Reading a nanobody interface, one change at a time

The surface this nanobody covers is mostly helical, with lysine and arginine side chains set among nonpolar ones. It lies near the C-terminus of the target, a bacterial protein annotated as an N-methyl-D-aspartate receptor NMDAR2C subunit. Every structure and binding outcome here comes from computation, and none from measurement.

The target sequence is: MIAIAHWQKTWQQLGAEGNVELYELICARYAEPHRRYHTLQHLNECFNHFEQIREQATHPPEVELAIWFHDAIYELASKDNEQKSAEWVRTSVIAHGLPEAIGDRVYSLIMATKHDAIPTSRDAEVLVDVDLGILAAEPERFDEYEQQVRAEYKWVPELIYRRERGKILKGLMGRSQIYSTPLFQDRYEAKARQNLIRSLTKLT

The starting nanobody is: QLQLVESGGGLVQAGGSMRLSCAASGSIRDDLLGWHRQAPGKQRELVAAIFGGFTNYDDSVKGRFTISRDNTKNTVYLQMNSLKVEDTAVYYCARDDDDSPFFEYWGQGTQVTVSS

The two are predicted to dock like this:
């Protein structure tokens, strides 16, 4: 559950006291009226997925900070949301008096969440797998997630949306592995692929 | 040009079994493949789809029909067991295109008639 205490714990584990005003700004961003999927629900689900794999992260509090920020800037027509979110966390780390190296690593973690990026570190693999955890949801939640994504793109004509969404899902299905970590490959891969084939056949 | 050729249809008694085959003119390894059917006076509906080792079925055929493929023969199959009169339809094999998630290539269809 998203709470100020959780925000404070993330920053305390990094060696700082979490800024309360920044927490409120972050929560306000995830409450923006255009968001249907990329909300506080998404954050909470990401934290739940991360708890299953936390001990495999090199810097668990850096991964948590990346979760807080990774969709903090989410403008539906923008192609640089991840970069802007990554810049925001980097400046926030410096503003909290923490070493630039922490900010640089968290920046790189968020940049790895771009849908065509390939993670190159253990913590990037963990974060990207966590961000994709929704694909392995129970069928009812997965179907809700898809309706939420469709609603965020409601201005896109139906045929164009189905084509572009279908290409994304087909790309995921075509990978030898959707998830990078052995734990999520074991626990999530088959469930995700079952959800994806069901969704792909509805779109086509 | 990609081509799909269905075979194996015909007349079968209710409760019986039938296997449909669909020969593709090219590789099907990374394709979304499906079987659809169209009964008289009805819209065409998805029966089964396969991508890799993962399948999806219409609820009306779950447990009775099995989609499968043989990548070395570029062939897709539909095994139909416990056939019912309501399964009577023209059955179409379909596949997507490399640049599209939609079923872009369709066979001419094969008639399946289930008698009571």
């Amino acid at each position: 559950m998203i709470a100020i205490a959780h925000w404070q714990k993330t920053w305390q584990q990094l060696g700082a006291e979490g800024n309360v005003e920044l927490y409120e700004l972050i929560c306000a961003r995830y409450a923006e009226p255009h968001r249907r999927y990329h909300t506080l629900q998404h954050l909470n689900e990401c934290f739940n997925h991360f708890e299953q794999i936390r001990e495999q992260a090199t810097h668990p509090p850096e991964v948590e900070l990346a979760i807080w920020f990774h969709d903090a800037i989410y403008e539906l027509a923008s192609k640089d949301n991840e970069q802007k979110s990554a810049e925001w966390v980097r400046t926030s780390v410096i503003a909290h008096g923490l070493p630039e190296a922490i900010g640089d690593r968290v920046y790189s973690l968020i940049m790895a969440t771009k849908h065509d990026a390939i993670p190159t570190s253990r913590d990037a693999e963990v974060l990207v797998d966590v961000d994709l955890g929704i694909l392995a949801a129970e069928p009812e939640r997965f179907d809700e997630y898809e309706q939420q994504v469709r609603a965020e793109y409601k201005w896109v004509p139906e045929l164009i949306y189905r084509r572009e969404r279908g290409k994304i899902l087909k790309g995921l299905m075509g990978r030898s592995q959707i998830y990078s970590t052995p734990l999520f490959q074991d626990r999530y891969e088959a469930k995700a692929r079952q959800n994806l084939i069901r969704s792909l056949t509805k779109l086509t | 040009q990609l081509q799909l050729v269905e075979s194996g249809g015909g007349l079968v008694q209710a409760g019986g079994s039938m296997r449909l085959s669909c020969a593709a003119s090219g590789s099907i390894r990374d394709d979304l493949l499906g079987w659809h059917r169209q009964a008289p006076g009805k819209q065409r509906e998805l029966v089964a789809a396969i991508f890799g080792g993962f399948t999806n079925y219409d609820d009306s055929v779950k447990g009775r029909f099995t989609i499968s493929r043989d990548n070395t023969k570029n062939t897709v199959y539909l095994q139909m067991n416990s056939l019912k009169v309501e399964d009577t339809a023209v059955y179409y094999c379909a596949r997507d295109d490399d640049d599209s998630p939609f079923f872009e290539y369709w066979g001419q269809g094969t008639q399946v008639t289930v008698s009571s």

Residues are numbered sequentially along each chain, not by an antibody scheme.

The first round puts asparagine in place of the binder's Asp30, a CDR1 residue with no lasting contact with the target. What is the likely effect? A predicted gain in binding, so Asn30 enters the working design. It makes no consistent contact either. Losing a negative charge may help, but the contacts do not explain the gain.

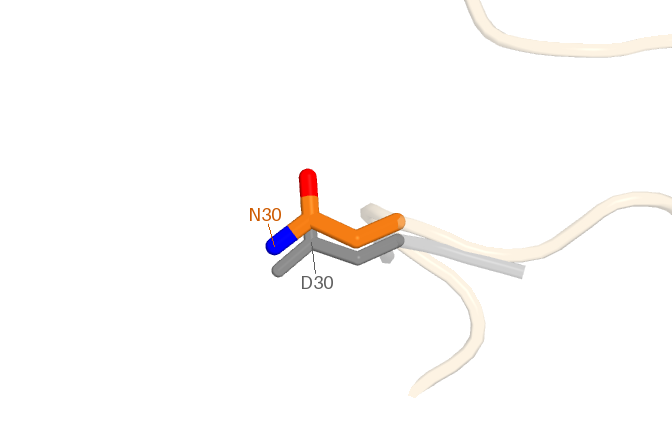
Asparagine (orange) in place of Asp30 (gray), with no target residue near enough to appear in blue. The close-ups each come from a single predicted structure, whose polar contacts are dashed; a bond that most other predictions lack is treated as absent in the text.

The binder's Phe51, in CDR2, rests against the target's Lys170, Met173 and Gly174. Assume leucine takes its place. Is binding predicted to drop? Yes, and Phe51 stays. The variant cannot be placed reliably on the target, so it is only an inference that leucine covers this patch less well.

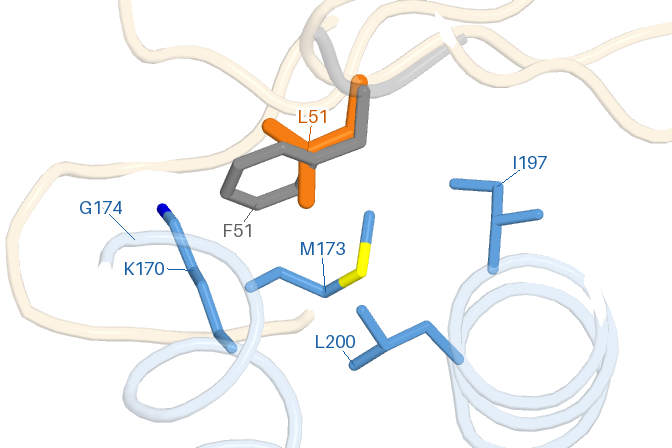
Leucine in place of Phe51, near the target's Lys170, Met173 and Gly174.

In CDR3, Asp97 makes a backbone hydrogen bond to the target's Lys170. Does threonine in place of Asp97 make a weaker binder? Yes, a far weaker one by prediction, and the change is set aside. No dependable bound arrangement emerges to show why.

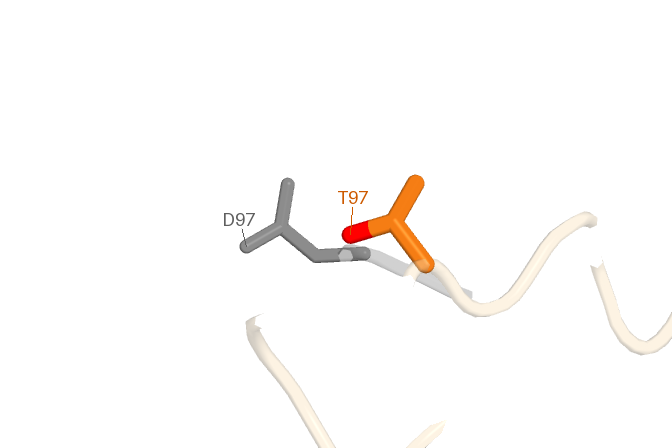
Threonine in place of Asp97, with no target residue close enough to draw.

The binder's Asp31, in CDR1, has no stable partner on the target. True or false: tyrosine in place of Asp31 would favor binding. True, and the predicted gain is large, so Tyr31 joins Asn30 in the working design. The tyrosine finds no stable partner either, and the binder's Phe54 loses touch with the target's Ile197. The contacts leave the gain unexplained, though an effect on loop shape is possible.

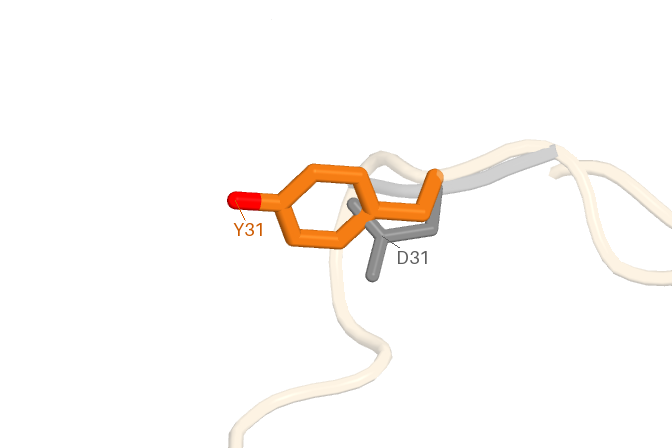
Tyrosine in place of Asp31, with no target residue within drawing range.

Phe102, in CDR3, nestles against the target's Leu159, Arg162, Arg163 and Thr204. What is the likely effect of leucine in its place? A large predicted loss, so Phe102 remains. Leucine reaches only Thr204, and the binder's Ser100 loses a backbone hydrogen bond to the target's Lys170, although Phe54 regains the target's Ile197. A flat ring probably lies along the arginine side chains in a way that a smaller, branched group cannot.

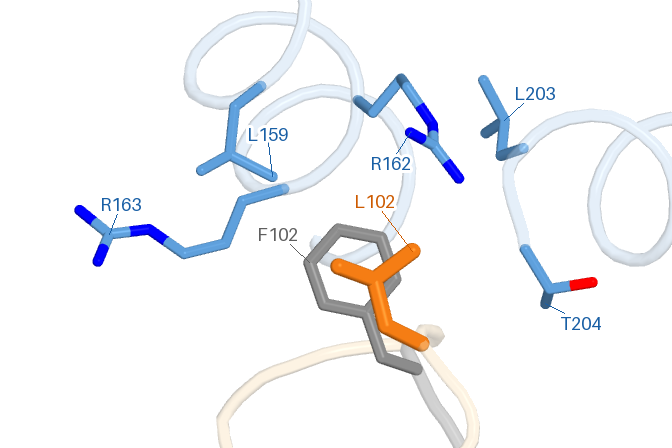
Leucine in place of Phe102, with the target's Leu159, Arg162, Arg163 and Thr204.

In the working design, Phe54 of CDR2 leans on the target's Ala190 and Arg193. Suppose serine takes its place. Is binding expected to fall? Yes, and the change is dropped. Serine touches the target's Ile197 instead. Elsewhere, the binder's Phe51 leaves the target's Gly174, and its Pro101 trades the target's Arg163 for Leu203. Serine is probably too small and polar to stand in for the ring.

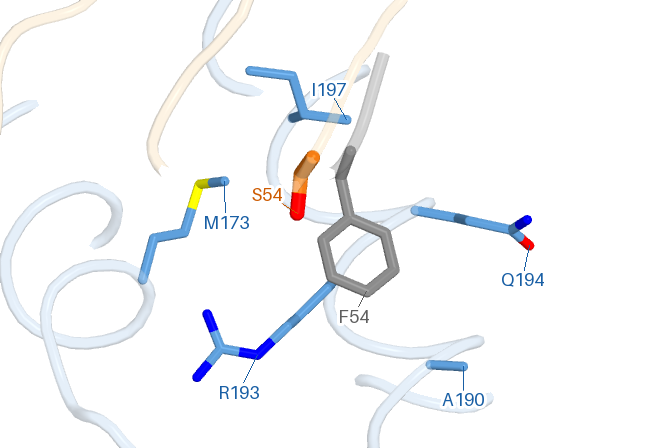
Serine in place of Phe54, with the target's Ala190, Arg193 and Ile197.

With Tyr31 present, the binder's Phe51 still covers the target's Lys170, Met173 and Gly174. Does leucine in place of Phe51 weaken binding in this setting? Yes, it is again predicted to be weaker, and Phe51 is kept. This time the model shows leucine touching only Met173, which suggests that the ring is needed to span the patch.

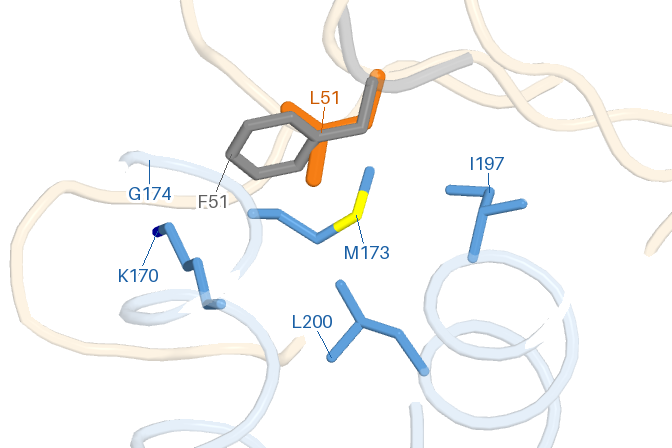
Leucine in place of Phe51, with the target's Lys170, Met173, Gly174, Ile197 and Leu200.

Leu32, in CDR1, touches the target's Leu200. True or false: tyrosine in place of Leu32 would favor binding. False; predicted binding is about the same, and Leu32 stays. Tyrosine keeps the Leu200 contact and both touches and hydrogen bonds to the target's Thr204, but the binder's Phe103 loses its own contact there. The gain and loss may cancel.

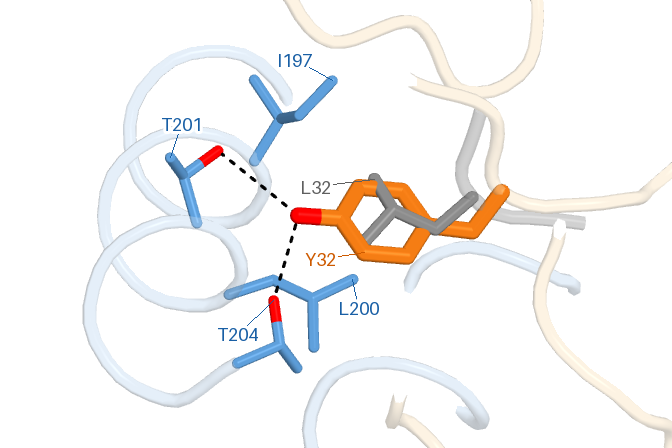
Tyrosine in place of Leu32, near the target's Leu200 and Thr204.

Return to the binder's Phe54, lying against the target's Ala190 and Arg193. What would glutamine in its place likely do? It brings a large loss in predicted binding and is not kept. Glutamine touches the target's Met173, Arg193 and Ile197, but not Ala190. The binder's Thr55 also loses its backbone hydrogen bond to the target's Gln194, and Phe51 slips off the target's Gly174. As with serine, a polar replacement seems to seat CDR2 less well than the ring does.

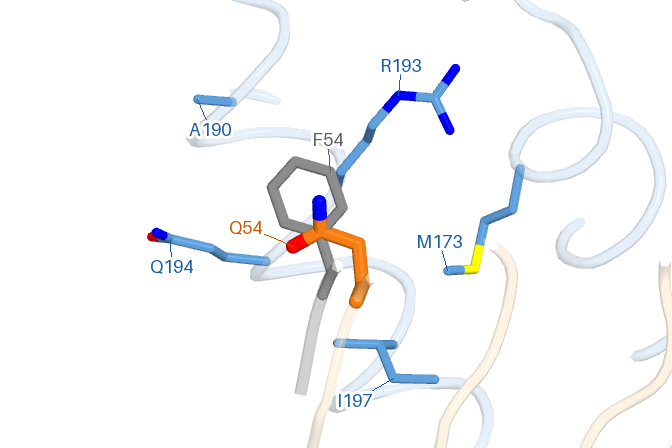
Glutamine in place of Phe54, with the target's Met173, Ala190, Arg193, Gln194 and Ile197.

Asn56, in CDR2, sits against the target's Ile197 and Arg198 and, in the starting model, hydrogen bonds to its Thr201. Assume proline goes in its place. Is binding predicted to drop? Yes, steeply, so Asn56 remains. The variant has no trustworthy placement on the target. Proline lacks the side-chain amide and restricts the backbone, and either could be responsible.

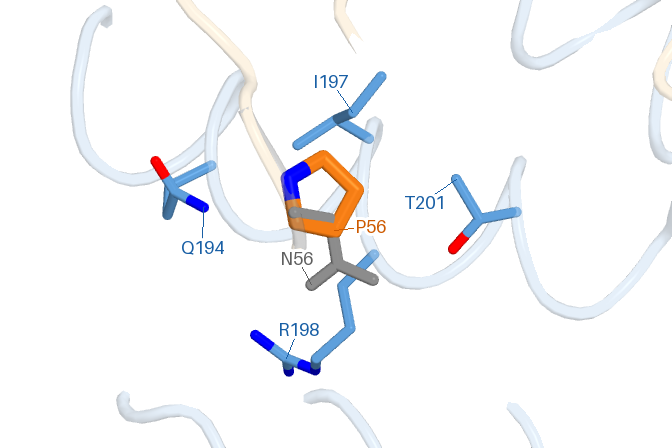
Proline in place of Asn56, laid onto the earlier design's pose beside the target's Ile197, Arg198 and Thr201.

The working design's Asp97 still has its backbone hydrogen bond to the target's Lys170. Does threonine in place of Asp97 make this version a weaker binder? No, it is predicted to make a stronger one, and Thr97 is carried forward. The same backbone bond persists, so the contacts do not account for the gain. Only Tyr31 distinguishes this variant from the earlier threonine variant, which suggests that the effect at position 97 depends on what CDR1 holds.

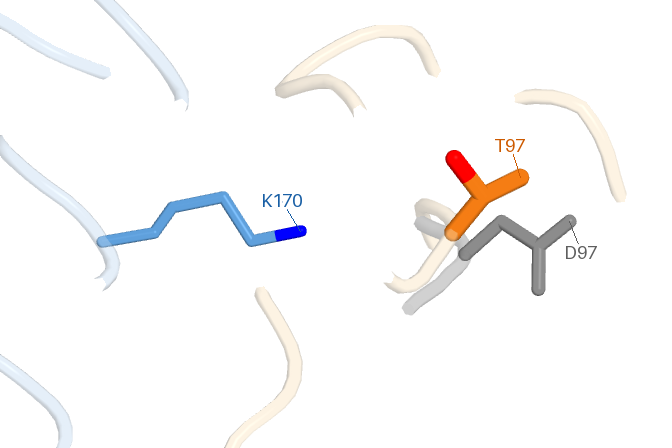
Threonine in place of Asp97, beside the target's Lys170.

Now the binder's Thr97 carries that bond to the target's Lys170. True or false: serine in place of Thr97 would favor binding. False; computed binding stays about level, and Thr97 is retained. Serine keeps the backbone bond, while the neighboring Asp96 settles against the same lysine. Threonine's extra methyl group appears to matter little.

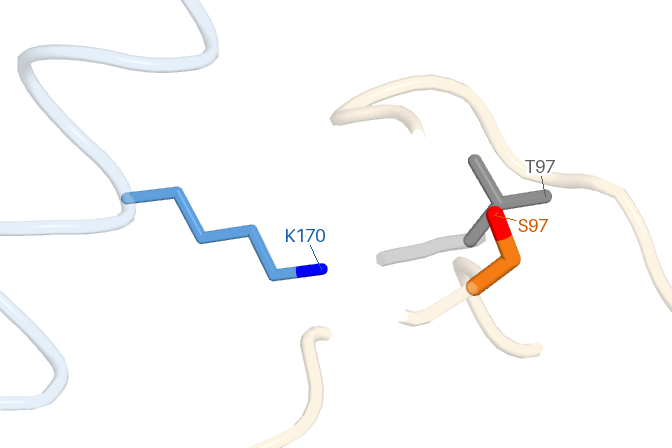
Serine in place of Thr97, beside the target's Lys170.

Tyrosine in place of the binder's Phe102 adds a hydroxyl to the ring that meets the target's Leu159, Arg162, Arg163 and Thr204. What is the likely effect? A large predicted loss, and Phe102 stays. Tyrosine only grazes Thr204, although the binder's Pro101 gains contact with the target's Leu200. Taken with the leucine result, this suggests a site that suits a ring but cannot accommodate a polar tip.

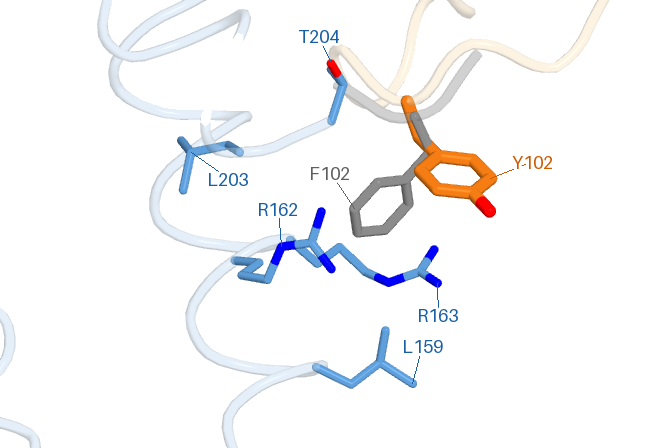
Tyrosine in place of Phe102, with the target's Leu159, Arg162, Arg163 and Thr204.

Asp96, in CDR3, forms a salt bridge with the target's Lys170. Suppose tyrosine takes its place. Is binding expected to drop? Yes, by a wide margin, so Asp96 is kept. The modelled complex is too uncertain to read, but losing the charge pair and adding bulk are both plausible causes.

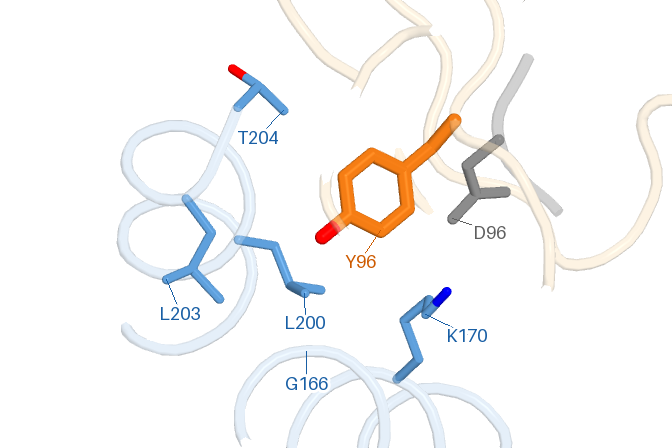
Tyrosine in place of Asp96, with the target's Gly166, Lys170 and Leu200.

Tryptophan in place of the binder's Phe51 puts a larger ring where phenylalanine meets the target's Lys170, Met173 and Gly174. Does it make a weaker binder? Yes, predicted binding is weaker, and Phe51 remains. Tryptophan keeps Lys170 and Met173 but exchanges Gly174 for the target's Leu200. The binder's Asn30 gains a hydrogen bond to the backbone of Gly174, while its Asn56 loses the target's Ile197. Since smaller and larger side chains both fall short, fit probably counts for more than bulk.

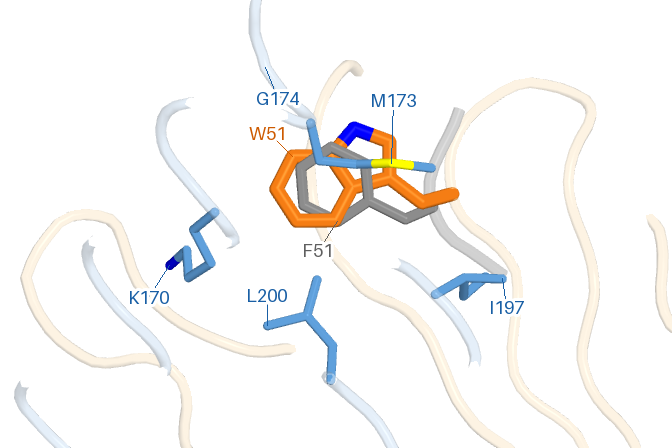
Tryptophan in place of Phe51, with the target's Lys170, Met173, Gly174 and Leu200.

The best design overall carries Asn30, Tyr31 and Thr97. It is predicted to bind far better than the start, and its interface is modelled with confidence.

Its sequence is: QLQLVESGGGLVQAGGSMRLSCAASGSIRNYLLGWHRQAPGKQRELVAAIFGGFTNYDDSVKGRFTISRDNTKNTVYLQMNSLKVEDTAVYYCARDTDDSPFFEYWGQGTQVTVSS

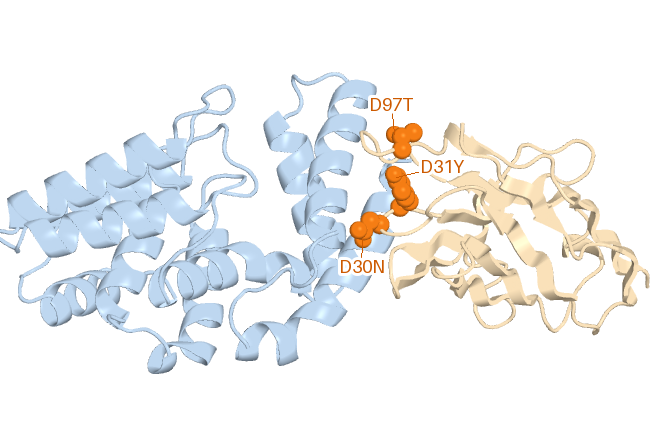
The final complex, with the target pale blue, the binder pale orange and the side chains of Asn30, Tyr31 and Thr97 as orange spheres.

The predictions favor a binder with phenylalanine at 51 against the target's Lys170, Met173 and Gly174, at 54 against its Ala190, Arg193 and Ile197, and at 102 against its Leu159, Arg162, Arg163 and Thr204. They also favor holding the target's Lys170 with a salt bridge from Asp96 and backbone hydrogen bonds from positions 97 and 100, and keeping Asn56 against the target's Ile197 and Arg198.

In CDR1 they prefer Asn30 and Tyr31 to aspartates, though neither touches the target consistently, while position 32 accepts leucine or tyrosine. Position 97 does well with threonine or serine once Tyr31 is present. The changes to avoid, by these predictions, are shrinking, enlarging or adding polarity to those phenylalanines, proline at 56, tyrosine at 96, and threonine at 97 while Asp31 remains.